# Fitting a minibinder to a bacterial thioesterase domain

The target, a bacterial thioesterase domain-containing protein, presents a site where nonpolar, polar and charged groups lie close together. Covering a nonpolar group is generally favorable, but burying a polar one is costly unless the binder replaces its hydrogen bonds to water. A 92-residue minibinder has to balance the two.

Target sequence: MNRRGVRGDDCVELDVRVRYAETDSMGVVYHANYLVWFEMGRSEYCRTRGFNYRDLEDAGYYLVVSEARCTYRKPARYDEVVQVRTFLHALRRRSLCFRYQVVRQGSRETLVEGETKHLCIDAAGRVKVIPDRYVAFLAQGLPIHDSHG

Starting binder: ERREHREIRLRAGGEVELIMDPDFRRSGDRVRERVVFRDADGNVVARARAELRGNTFHLRIPEPDAAALGARQRHLQLRYIFRPFAALQRAQ

Here is the predicted structure of the unmutated complex.
């Protein structure tokens, strides 16, 4: 069973075994480390839809984080396996939003929930419309609300 | 109260470090910080607000500031580092 990067209905799932270096002195995953796992999740989300950040950047476009939110409900501990579930929550002309759910493998207990908002810019830092081809990649199999085509 | 904002410098090698300094004033769980990002020459690139309220962390970078920061970091991997409350208290 391949659970890493498996494309679900509207999410991408990534299994992570918690490493010792990711925990604090209390033996639980350091709270900021979830932001790293979110980045891994959205990178895999893009890859399963046919592109990665390098392809976007080669075309002169960058998706930069403008907001991040994490809600910590329960801890994850060293050597546990968690699943990072990544959802494309919104896709707009110049922005997009990912949501995340970190669950304990097996029990499916929700540990952390999160959200990141992203803004599309060019190399000069100007806000740009996401090119249609990347919208198509991101939107595969999803009902996407686009204010104008 | 000794801090109004934190400064973060962009580093060679693509890391950005943000250290939250939780200051539990009175009985409140809300910690609010202003964050200033500077380039190697000391110019302000972006401003942000960071908030830890109960068990929820929220970082907001206004749209113009996010664009300016992204232009400086287009080849950098952005990494946030937040220490546990106890460790942050000892670092003060």

All structures and binding changes here are computed, and none has been checked by experiment. Each mutant is built on the current lead, the best design so far, and compared with it.

## I61N

Problem. The starting binder has no reliable placement on the target, so the contacts of I61, in its fifth strand, are unknown. Does I61N improve predicted binding?

Solution. No, it is predicted to bind worse. The mutant cannot be placed reliably either, though asparagine is polar and may suit a strand less well than isoleucine.

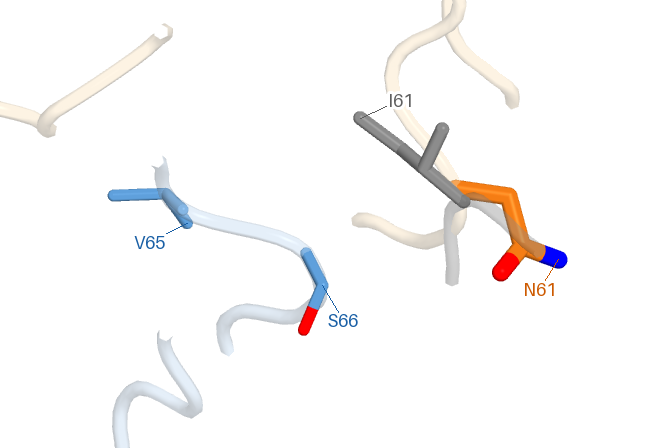
I61N near target V65 and S66, with the old side chain gray, the new one orange and target residues blue. The close-ups each come from a single predicted structure, whose polar contacts are dashed; the text counts only contacts that most of the models share.

## I61H

Problem. With the partners of binder I61 still unknown, what happens to predicted binding with I61H?

Solution. Predicted binding decreases. The placement remains uncertain, but a second loss with a polar residue suggests a nonpolar preference here.

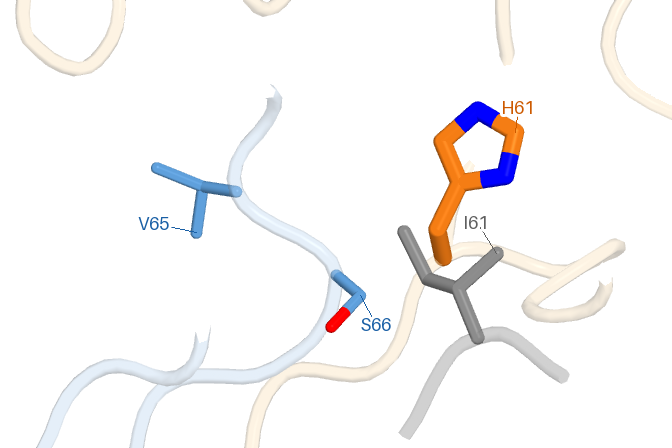
I61H near target V65 and S66.

## L59F

Problem. Binder L59 shares that strand, and its contacts are also unknown. Does L59F hold the target more firmly in the model?

Solution. No, the modelled hold is less firm. There are no dependable contacts to explain it; the ring may simply be too bulky.

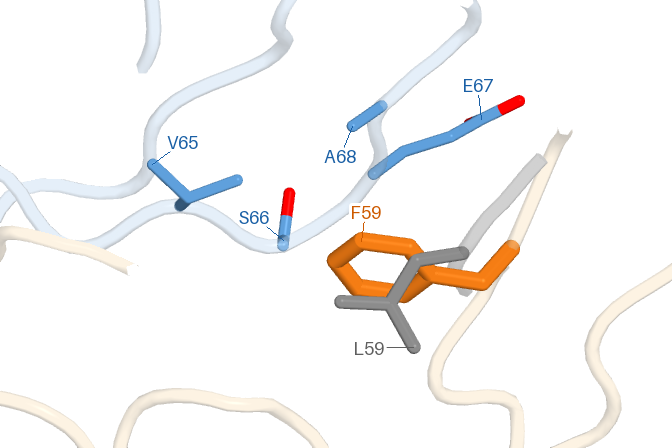
L59F beside target V65, S66, E67 and A68.

## Q73Y

Problem. Q73 lies in the binder's helix, with no contacts that can be assigned. How would binding shift with Q73Y?

Solution. It is predicted to strengthen greatly, and this mutant becomes the current lead. Y73 makes no lasting contact with the target, so the benefit may be indirect, perhaps a steadier binder fold.

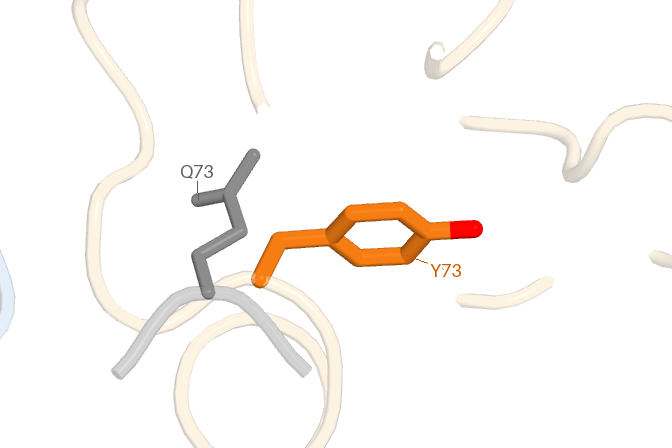
Q73Y, with no target residue close enough to draw.

## P84L

Problem. P84, in the binder's helix, has no consistent target contact. True or false: P84L boosts predicted affinity.

Solution. True, predicted affinity rises sharply, and the change is kept. L84 has no consistent contact either, but the binder repositions. Its Q77 now rests against target V64 and V65 and hydrogen-bonds to the V65 backbone, while its H58 leaves target R69. Proline lacks the backbone NH that helices use for hydrogen bonding, so leucine probably allows a more regular helix.

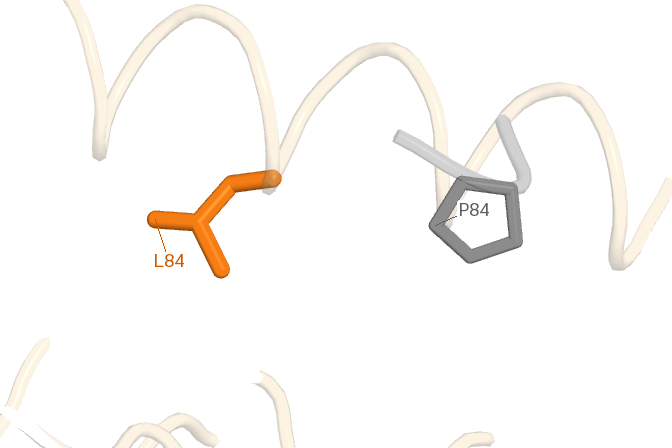
P84L, with the old binder laid onto the new pose and no target residue near enough to draw.

## I81Y

Problem. I81, in the binder's helix, nestles against target L35 and V65. Does I81Y make a better predicted binder?

Solution. No, predicted binding stays about the same, and I81 remains. Tyrosine keeps only target V65. Binder Q77 loses its packing against target V64 and V65, and binder L78 leaves target L35, so the larger ring seems to offer no better fit.

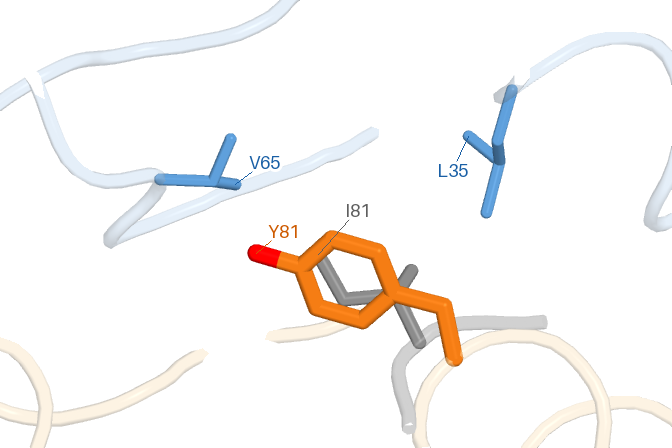
I81Y with target L35 and V65.

## I61H on the Q73Y+P84L background

Problem. Binder I61 now lies against target S66, and their backbones share a hydrogen bond. What does I61H do to binding here?

Solution. Predicted binding falls steeply. H61 keeps both interactions, but the binder's helix rearranges: Q77 and I81 stop packing against target V65, and L78 leaves target L35. A salt bridge from binder R74 to target E57 and a contact from binder F82 to target N33 do not compensate. A polar ring may disturb how the strand supports the helix.

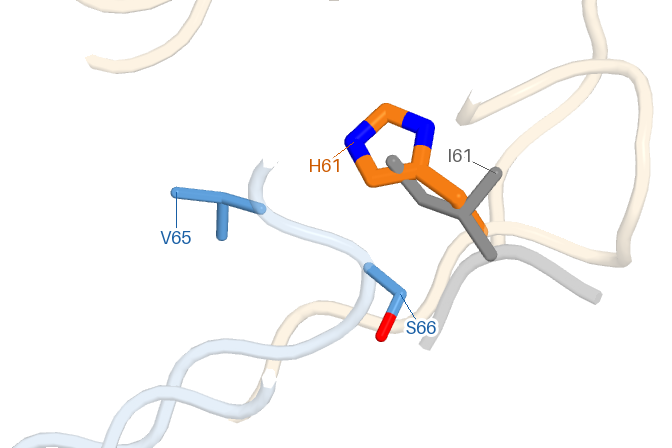
I61H beside target V65 and S66.

## L78F

Problem. L78, in the binder's helix, touches target L35, V36 and E39. Does L78F give a firmer modelled grip?

Solution. No, the modelled grip is about as firm, and L78 stays. Phenylalanine keeps target L35 and V36 but loses E39. Binder I81 leaves target L35, while binder H58 reaches target R69. This nonpolar patch apparently accepts either side chain.

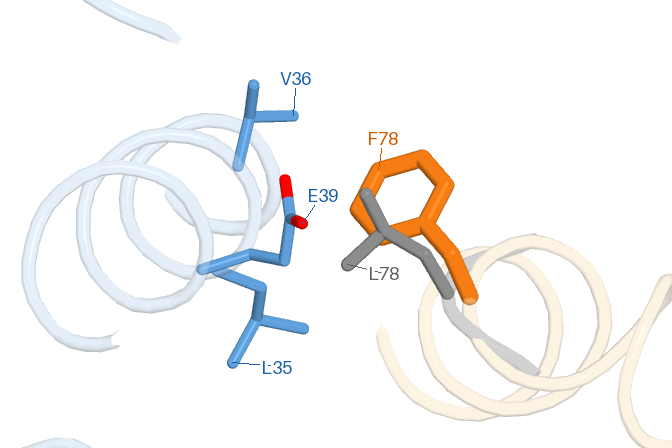
L78F with target L35, V36 and E39.

## Q89L

Problem. Q89, near the end of the binder's helix, touches target H31 and hydrogen-bonds to it. How would binding respond to Q89L?

Solution. It is expected to hold roughly steady, so the current lead stands. Leucine still touches target H31 without the hydrogen bond, which suggests that this bond is worth little.

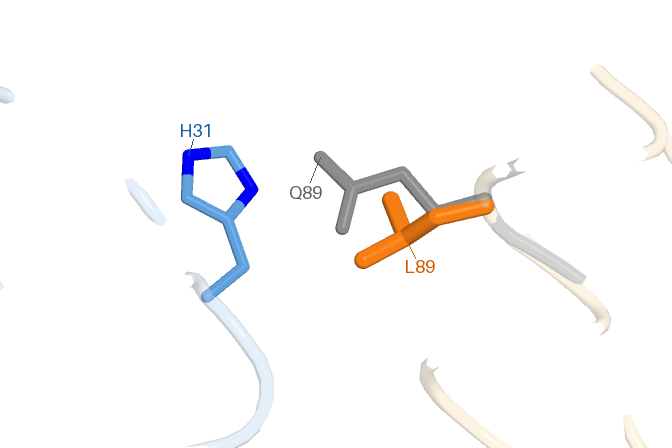
Q89L with target H31.

## R60S

Problem. R60, in the binder's fifth strand, leans on target E67. True or false: R60S raises predicted affinity.

Solution. False; predicted affinity stays about level, and R60 is retained. Serine only grazes target S66. Despite the opposite charges, the arginine contact seems to add little, perhaps because water competes for both partners.

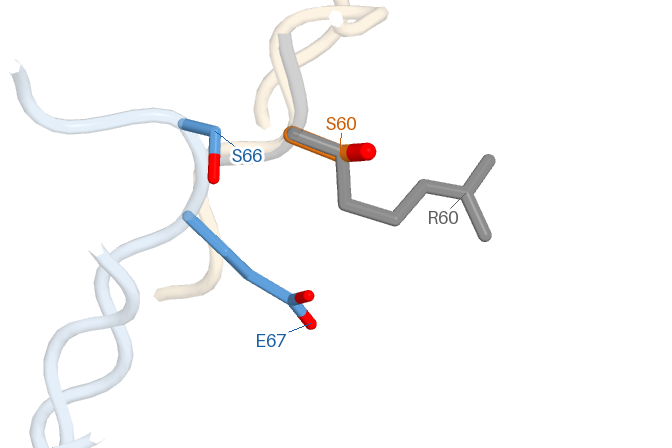
R60S with target S66 and E67.

## F82V

Problem. F82, in the binder's helix, covers target A32 and V36. Does F82V improve computed binding?

Solution. No, computed binding is much the same, and F82 stays. Valine just brushes target A32, L35 and V36, and binder L78 and I81 both lose target L35. The contacts do not explain why this thinner packing is tolerated.

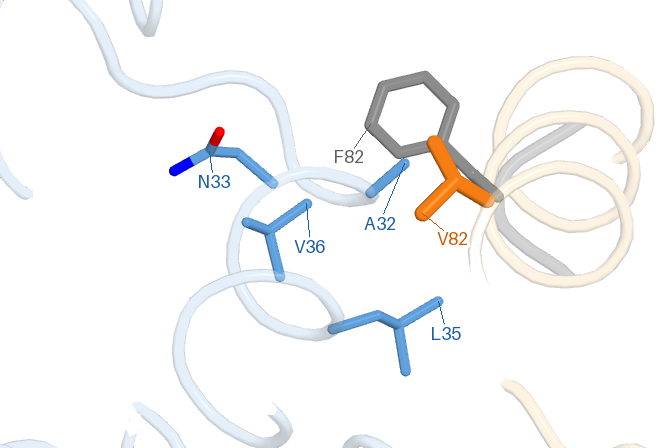
F82V with target A32, N33, L35 and V36.

## L59I+R74T

Problem. Binder L59 shares a backbone hydrogen bond with target A68, and R74 in the binder's helix lies against target Y62. What happens to binding with L59I+R74T?

Solution. Predicted binding hardly moves, and neither change is kept. Both interactions survive, plausibly because neither needs the original side chain. Binder F57 gains target H31 and Y72, and binder H58 gains target R69, while target H31 loses its contact with binder F85 and its hydrogen bond to binder Q89. These shifts may cancel.

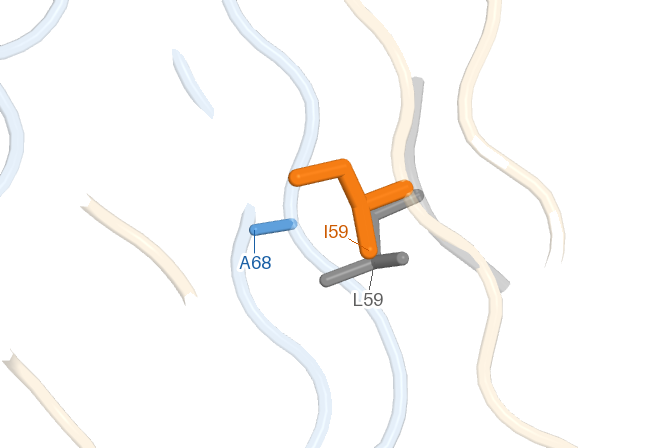
L59I with target A68.

## I61M

Problem. Binder I61 meets target S66 through packing and a backbone hydrogen bond. Does I61M leave the target more firmly bound in the model?

Solution. No, it is modelled as about equally firm, so I61 remains. Methionine keeps both interactions. Binder H58 gains target R69, while target H31 loses binder F85 and the hydrogen bond from binder Q89. Set beside asparagine and histidine, this suggests that nonpolar character matters more here than exact shape.

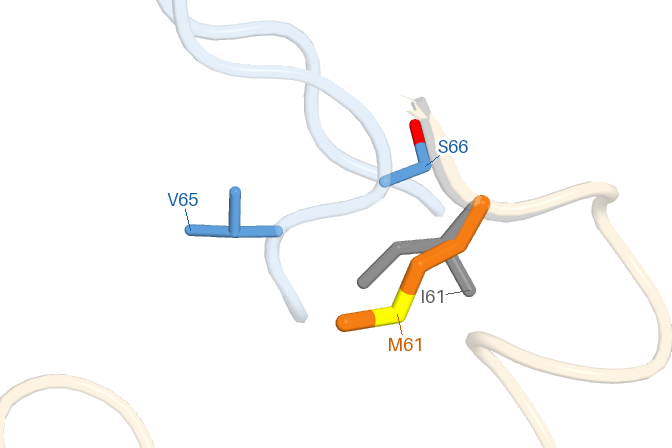
I61M with target V65 and S66.

## L59I+F85I

Problem. Binder L59 pairs with the backbone of target A68, and F85 in the binder's helix contacts target H31, A32, L35 and Y72. How would binding shift with L59I+F85I?

Solution. Little shift is predicted, and the pair is set aside. Binder I59 keeps the backbone bond and adds packing against target A68, while binder I85 loses only target Y72. Binder H58 gains target R69, but binder L78 and F82 leave target V36. Gains may offset losses, though the two changes cannot be judged separately.

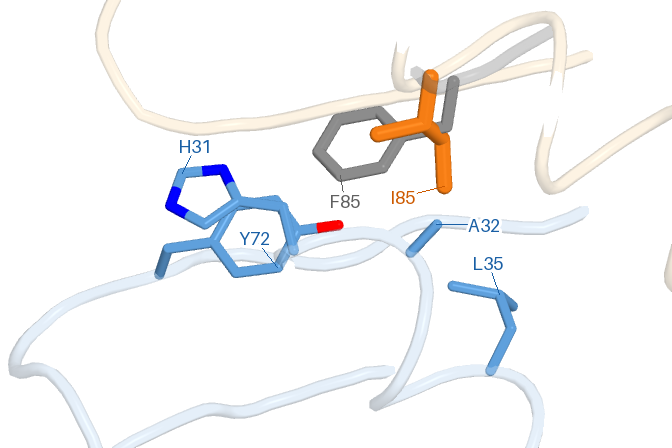
F85I with target H31, A32, L35 and Y72.

## N55W+A67M

Problem. N55, in a binder loop, touches target Y72 and shares a backbone hydrogen bond with it. A67, in the binder's helix, skims target L119, I121 and G125. True or false: N55W+A67M increases predicted affinity.

Solution. False; predicted affinity is about level, and the current lead stands. Binder W55 keeps both interactions and adds target H31, binder M67 meets target V127, and binder R74 gains target A123. Extra contact at the edges of the site appears to bring no net benefit.

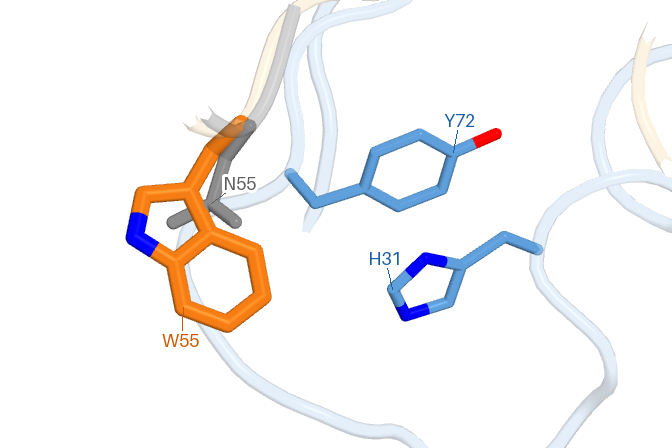
N55W with target H31 and Y72.

## E33A+R83E

Problem. Neither E33, in the binder's third strand, nor R83, in its helix, keeps a contact with the target. Does E33A+R83E improve predicted binding?

Solution. Yes, predicted binding goes up, and both changes are kept. Neither new residue holds a target contact, although binder F57 now packs against target C70. Altered charge balance or folding may be responsible, but the contacts do not settle this, and neither change can take the credit alone.

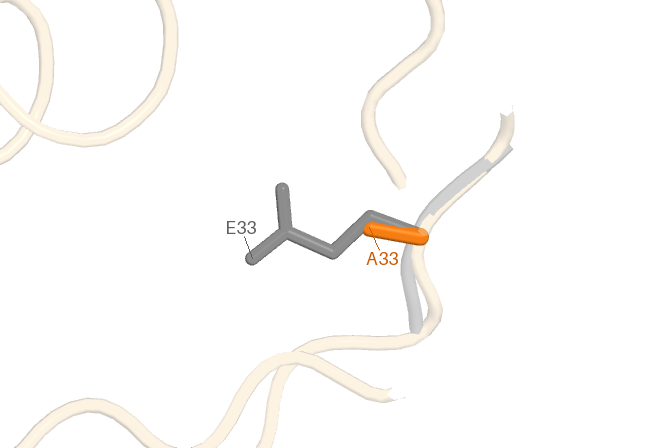
E33A, with no target residue close enough to draw.

## E33A+Q73Y+R83E+P84L

The best design overall carries these four changes and is predicted to bind far better than the start.

Final binder: ERREHREIRLRAGGEVELIMDPDFRRSGDRVRARVVFRDADGNVVARARAELRGNTFHLRIPEPDAAALGARYRHLQLRYIFELFAALQRAQ

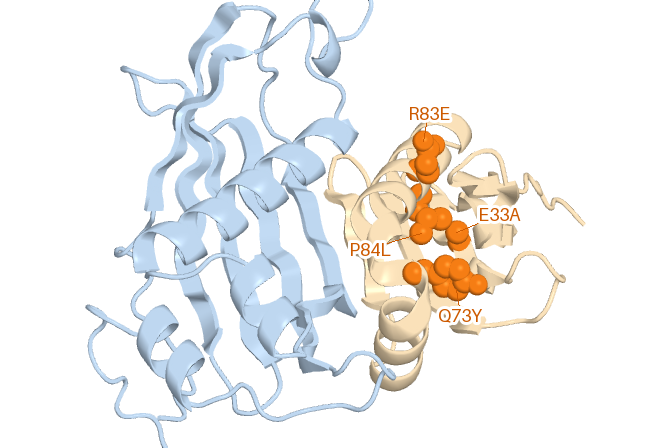
The final complex, with the target pale blue, the binder pale orange and side chains that differ from the start as orange spheres.

## What this target wants from a binder

The predictions favor a strand that pairs with the target's own, beside a helix that covers its nonpolar patch. Binder N55, F57, L59 and I61 make backbone hydrogen bonds to target Y72, C70, A68 and S66, respectively. Polar binder T56 and H58 add hydrogen bonds to target T71 and E67. Binder position 61 favors a nonpolar residue such as isoleucine or methionine, and position 59 takes leucine or, in the pairs tested, isoleucine.

On the binder's helix, nonpolar L78, I81, F82 and F85 cover the surface around target A32, L35, V36 and V65, while binder Q77 hydrogen-bonds to the target backbone. This face tolerates some variation in size, but larger side chains bring no predicted gain where tried.

The predictions argue against asparagine or histidine at binder position 61, proline at 84 and, on less certain structural grounds, phenylalanine at 59. They favor binder Y73, L84 and the A33 and E83 pair, none of which steadily touches the target. Supporting the shape that presents the interface therefore seems more useful here than adding contacts.